A tyrosine at the end of a helix, just before the chain turns into a loop, is the landmark of this site. The target is a four-helix bundle protein from unclassified Elusimicrobiota, and the sequence may be one domain of it.

Target: MSNDLDVITKTYDLILWCLPQIIKFPKTHRFTIGEKLENLLFDILGNLIEAKYTKNKMEILARTNIQLEKFRYFVRICKDMKFINIDRYEYLSRQINDIGNLIGGWLRQQHHQKGIG

The starting design, a 92-residue minibinder: MSEESREEMRALYRELLEAAERLVEREDVEDMSDEEIVERMAELMGDEDSKREFLKRFRSPDPQTRRVIAKLVRTIINAALSAARSEEEEEQ

The binder meets the target with its helices 1 and 4. Every structure and binding verdict here is predicted, and none is measured. Each mutant is compared with the baseline, the best design up to that point.

## Lysine at 17

What does Leu17→Lys do in the binder's helix 1? By the model, the mutant is far less likely to bind. Leucine rests against the target's Ile49 and Lys52, whereas with lysine no reliable complex emerges. A positive charge is probably unwelcome between a greasy side chain and another lysine. Leucine stays.

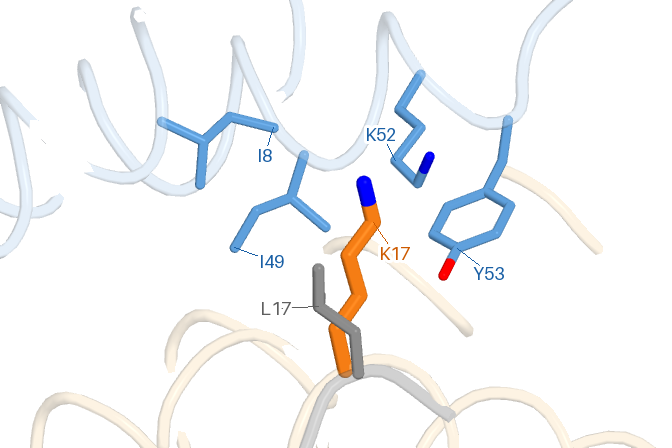
Leu17→Lys, overlaid on the baseline's pose, with the old side chain gray, the new one orange and the target's Ile8, Ile49, Lys52 and Tyr53 blue. In every panel, a dashed line is a polar contact in that particular model; the text follows the consensus of the predictions, so the two can differ.

## Arginine at 86

How does Ser86→Arg, late in helix 4, fare? The model finds it more likely to bind, and it becomes the baseline. Serine only grazes the target's Glu50. Arginine forms salt bridges with Glu50 and Glu59 and lies against Thr54 and Ile60. Its reach and charge seem to outweigh both the nearby positive charge of the target's Arg63 and the loss of binder Tyr13's contact with target Ile8.

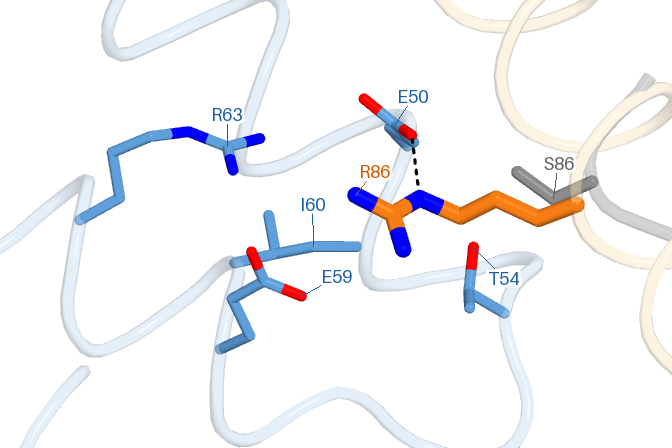
Ser86→Arg with the target's Glu50, Thr54, Glu59, Ile60 and Arg63.

## Aspartate at 87

Does Glu87→Asp, next along the helix, matter? Predicted binding is about the same. Glutamate has no lasting contact here, and the shorter aspartate merely brushes the target's Tyr53, Thr54 and Lys55, apparently too lightly to count. Glutamate is kept.

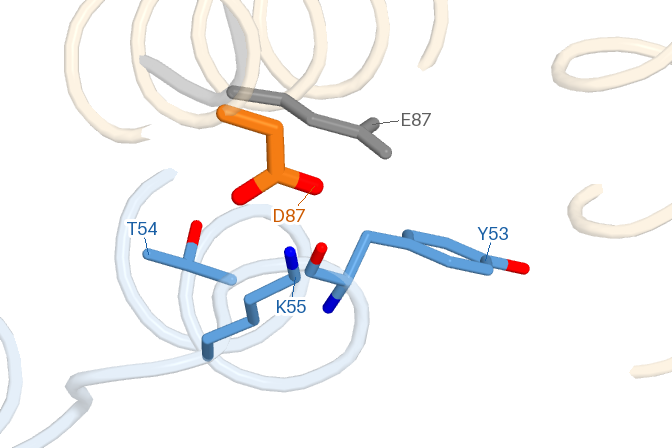
Glu87→Asp with the target's Tyr53, Thr54 and Lys55.

## Phenylalanine at 76

What comes of Ile76→Phe in the middle of helix 4? This mutant is less likely to bind, by the model, and is dropped. Isoleucine just reaches the target's Ile49, while phenylalanine presses against it. Closer contact does not explain a decline, though the ring may fit awkwardly among its neighbours in this baseline.

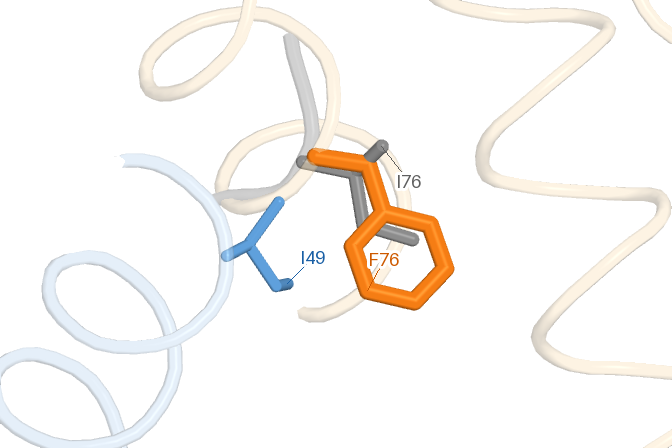
Ile76→Phe with the target's Ile49.

## Isoleucine at 80

And Ala80→Ile, a turn further on? The model rates it far more likely to bind, making it the new baseline. Alanine makes no consistent contact, but isoleucine reaches the target's Tyr53. Covering an aromatic ring with a hydrophobic side chain plausibly accounts for the gain, which comes even though binder Arg10 loses a salt bridge to target Asp6.

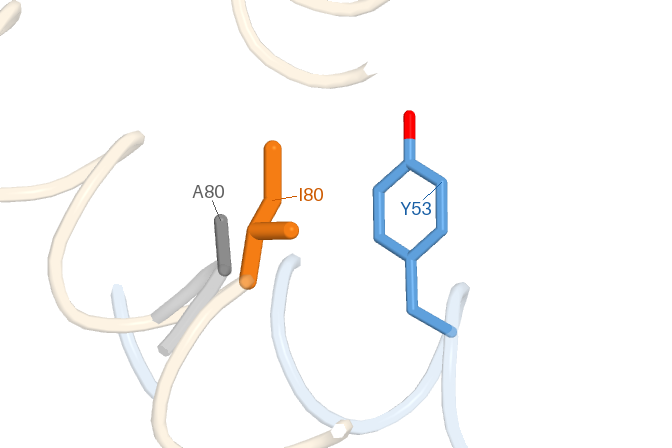
Ala80→Ile with the target's Tyr53.

## Leucine at 14

What follows from Arg14→Leu in helix 1? The mutant is about as likely to bind as the baseline, by the model. Both side chains lean on the target's Leu5, so the carbon stretch of arginine seems to serve as well as leucine does. Arginine remains.

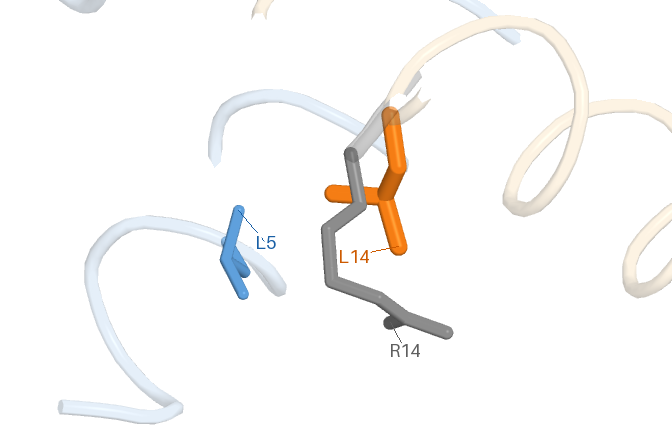
Arg14→Leu with the target's Leu5.

## Aspartate at 21

What is the effect of Glu21→Asp, further along helix 1? The predicted chance of binding hardly moves. Either acid sits against the target's Tyr53, so shortening the side chain preserves both contact and charge. The baseline keeps glutamate.

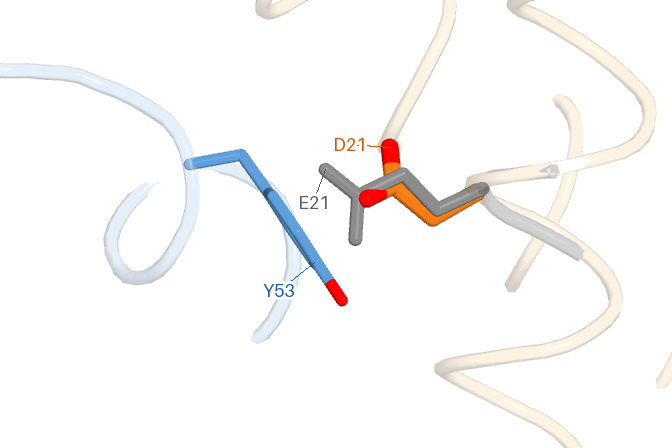
Glu21→Asp with the target's Tyr53.

## Proline at 79

How does helix 4 respond to Ala79→Pro? Binding becomes far less likely in the model, and the mutation is discarded. Alanine nestles against the target's Gly46, Ile49 and Glu50, while the proline mutant cannot be placed with confidence. Glycine has no side chain, which lets the helices come close. Proline probably disturbs that fit, and it also lacks the backbone hydrogen needed for regular helical bonding.

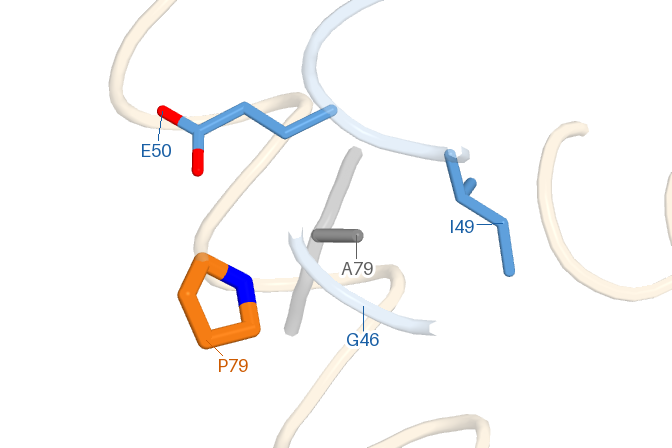
Ala79→Pro, overlaid on the baseline's pose, with the target's Gly46, Ile49 and Glu50.

## Glutamate at 52

What happens with Arg52→Glu, a charge reversal in the binder's helix 3? The model sees essentially no change in the likelihood of binding. Neither side chain keeps in touch with the target, which presumably explains the indifference. Arginine is retained.

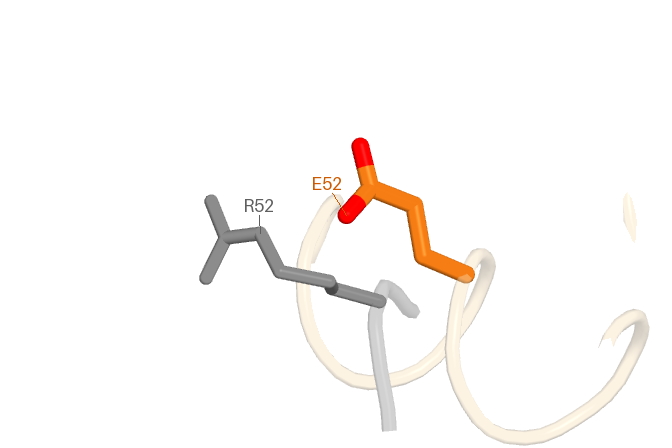
Arg52→Glu, with no target residue near enough to draw.

## Valine at 83

Where does Ala83→Val in helix 4 lead? To a mutant far less likely to bind, by the model. Alanine lies against the target's Tyr53, and valine touches Glu50 as well. However, binder Arg86 loses its hold on the target's Thr54, Glu59 and Ile60. The branched side chain may wedge this end of the helix away from the target, so that a local contact costs others nearby. Alanine stays.

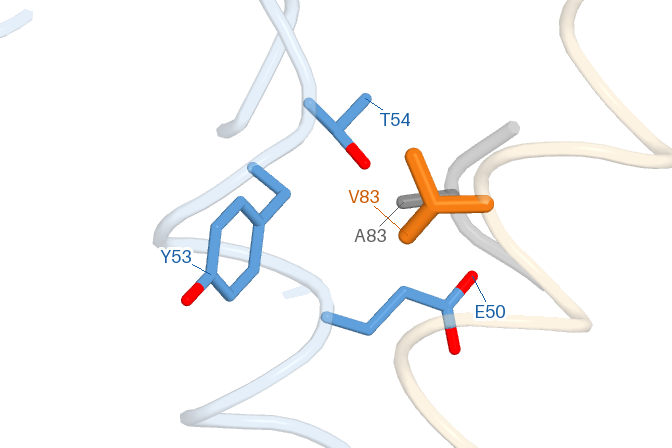
Ala83→Val with the target's Glu50, Tyr53 and Thr54.

## Tyrosine at 14

What does the binder make of Arg14→Tyr? Its modelled prospects of binding stay about level. Tyrosine keeps arginine's contact with the target's Leu5 and adds a hydrogen bond to Thr9. That bond may merely replace one to water. Arginine, leucine and tyrosine all serve here, and arginine is carried on.

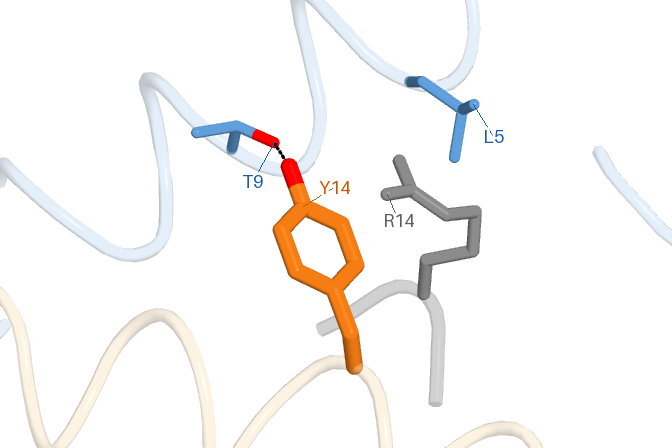
Arg14→Tyr with the target's Leu5 and Thr9.

## Aspartate at 79

How does Ala79→Asp turn out? The model judges it far less likely to bind, and it is set aside. Alanine's snug seat on the target's Gly46, Ile49 and Glu50 gives way to a complex too uncertain to interpret. Aspartate would bury a charge beside the like-charged Glu50. Taken with proline, this suggests a position that needs a small, neutral, helix-friendly residue.

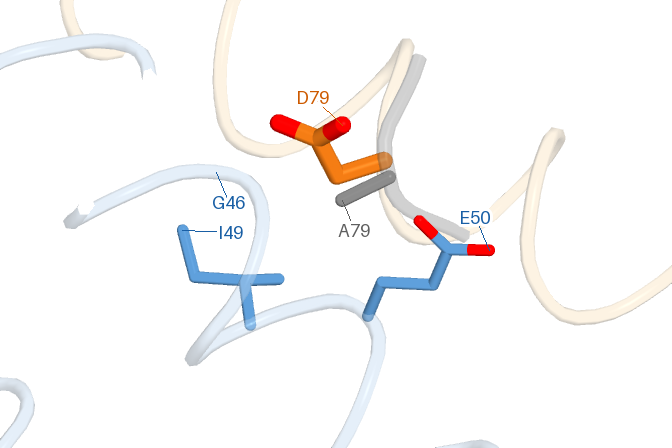
Ala79→Asp with the target's Gly46, Ile49 and Glu50.

## Glycine at 13

What does Tyr13→Gly do in helix 1? By the model, this mutant is more likely to bind, and it takes over as the baseline. Tyrosine rests on the target's Tyr12, whereas glycine only skims Thr9 and Tyr12.

The surrounding contacts shift too. Binder Leu16 now meets target Tyr12 as binder Met9 leaves it, and binder Arg10 settles against target Asp13, though close to the like-charged Lys10. In helix 4, Lys71 gives up a hydrogen bond to target Asn39, and Arg86 its salt bridge to target Glu59. Removing the ring may let helix 1 sit more comfortably, but these mixed changes do not establish the cause.

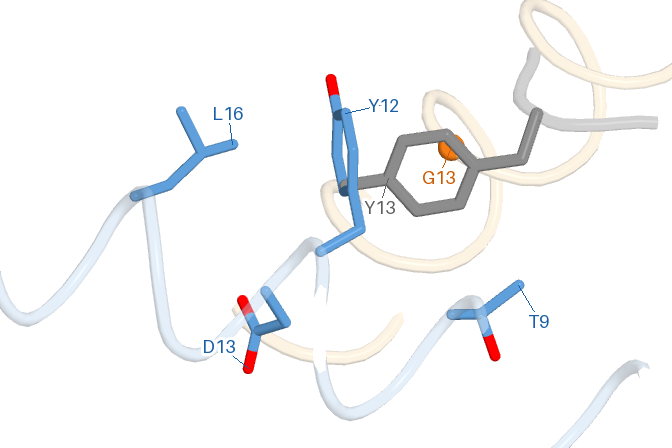
Tyr13→Gly with the target's Thr9, Tyr12, Asp13 and Leu16.

## Aspartate at 21, with Gly13

How does Glu21→Asp behave in this baseline? It leaves the binder about as likely to bind, by the model. Glutamate now hydrogen-bonds to the target's Tyr53 as well as lying against it, and aspartate does both too. Either length seems adequate, and glutamate stays.

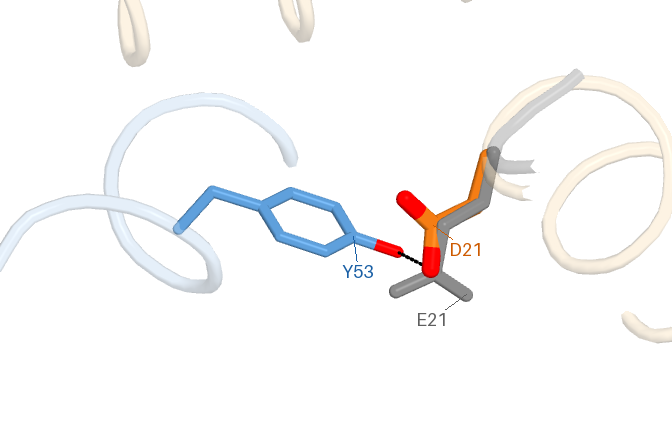
Glu21→Asp with the target's Tyr53.

## Valine at 16

Does Leu16→Val in the binder's helix 1 change anything? Predicted binding holds roughly steady. Leucine lies on the target's Tyr12, which the shorter valine scarcely reaches, while binder Arg6 picks up a contact with target Trp17. The changes may offset each other, or both may be minor. Leucine is kept.

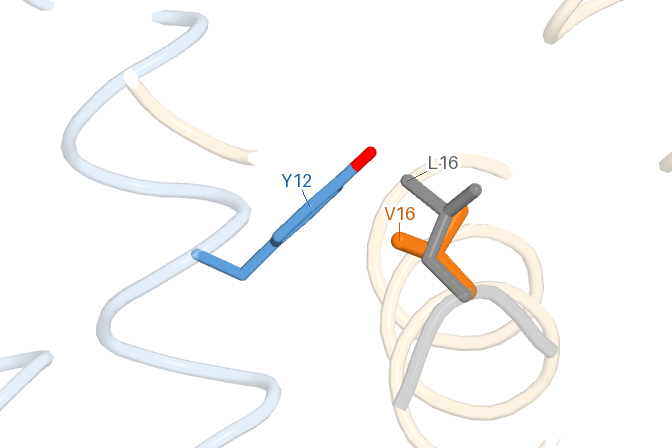
Leu16→Val with the target's Tyr12.

## Glutamate at 71

What results from Lys71→Glu in helix 4? The mutant is less likely to bind, according to the model, and is not kept. Lysine forms a salt bridge with the target's Glu38 and lies along Phe42. Glutamate keeps only the Phe42 contact, and losing the charge pairing is the likely cost.

Helix 1 changes as well. Binder Arg14 and Leu16 lose target Leu5 and Tyr12, respectively, and binder Arg10 moves away from target Lys10. Binder Met9 gains a backbone hydrogen bond with target Tyr12.

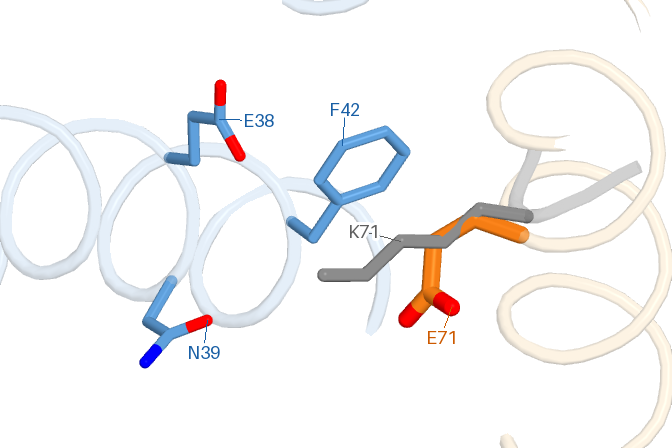
Lys71→Glu with the target's Glu38, Asn39 and Phe42.

## Tyrosine at 86

How does the binder fare with Arg86→Tyr? Its modelled likelihood of binding falls, so arginine stays. Arginine pairs with the target's Glu50 and stretches across Thr54 and Ile60, whereas tyrosine finds no stable partner. Since both small serine and bulky tyrosine trail arginine, the useful property is probably a positive charge on a long, flexible chain.

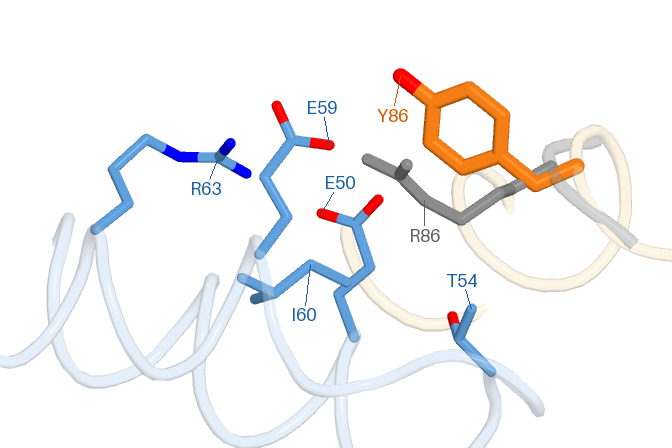
Arg86→Tyr with the target's Glu50, Thr54, Glu59, Ile60 and Arg63.

## Tyrosine at 71

And what of Lys71→Tyr? By the model it is less likely to bind, and lysine remains. Tyrosine preserves the contact with the target's Phe42 and hydrogen-bonds to Asn39, but gives up the salt bridge to Glu38. Helix 1 sheds the same contacts as it does with glutamate at 71. As a neutral and an acidic replacement both fall short, the missing salt bridge is a better shared explanation than repulsion alone.

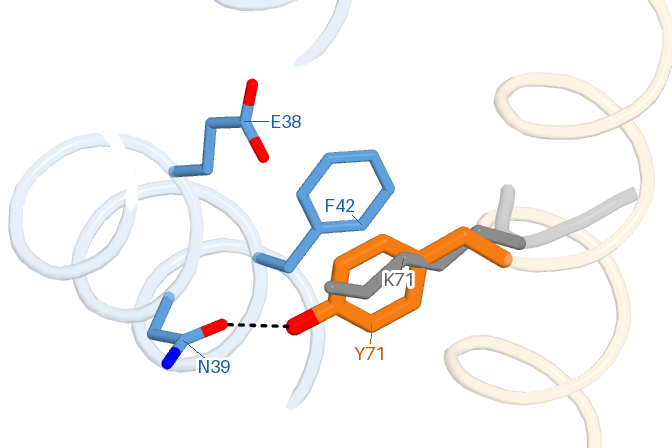
Lys71→Tyr with the target's Glu38, Asn39 and Phe42.

## Phenylalanine at 76, with Gly13 and Ile80

What does Ile76→Phe do in the present baseline? The model finds it about equally likely to bind, and isoleucine is retained. Isoleucine contacts the target's Ile49. Phenylalanine also reaches Tyr12 and Leu45, while binder Thr75 loses target Phe42. The same mutation was unfavorable earlier, so context appears to matter. Removing binder Tyr13 may have made room for the ring, although position 80 has changed in the meantime too.

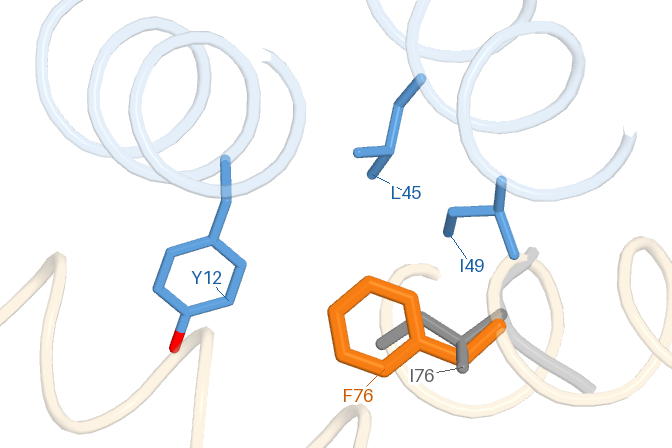
Ile76→Phe with the target's Tyr12, Leu45 and Ile49.

## What the target wants

The best design combines Tyr13→Gly, Ala80→Ile and Ser86→Arg. By the model it is far more likely to bind than the starting design, and its interface is predicted with confidence.

Final sequence: MSEESREEMRALGRELLEAAERLVEREDVEDMSDEEIVERMAELMGDEDSKREFLKRFRSPDPQTRRVIAKLVRTIINAILSAARREEEEEQ

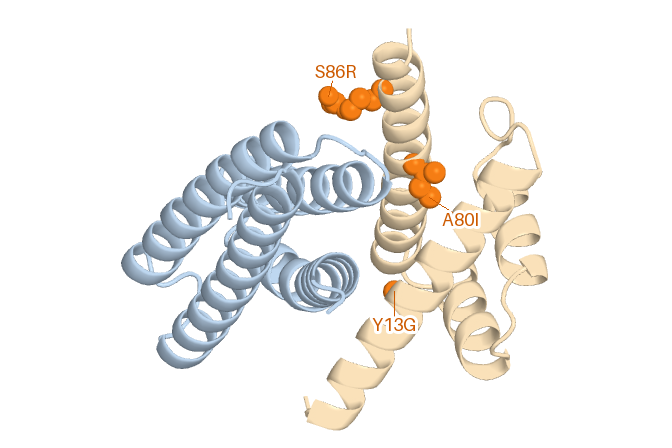
The whole final complex, with the target pale blue, the binder pale orange and the side chains that differ from the start as orange spheres.

The predictions favor a binder whose helix 4 carries a hydrophobic middle with positive charges on either side. Lys71 pairs with the target's Glu38, as does the untested Arg67, and Arg86 pairs with the target's Glu50. Between them, the binder's Leu72, Thr75 and Ile76 cover a greasy surface that includes the target's Tyr12, Phe42, Leu45 and Ile49.

Size matters position by position. The predictions favor alanine at binder positions 79 and 83, where the helices appear to fit closely, and the longer isoleucine at 80 to reach the target's Tyr53. In helix 1 they favor leucine at 17, against the target's Ile49, and glycine over tyrosine at 13. Binder positions 14, 16, 21, 52 and 87 tolerate the mutations tried.

The changes to avoid, by the model, are lysine at binder position 17, proline or aspartate at 79, valine at 83, and loss of the positive charge at 71 or 86. Phenylalanine at 76 is neutral at best, despite its extra contacts.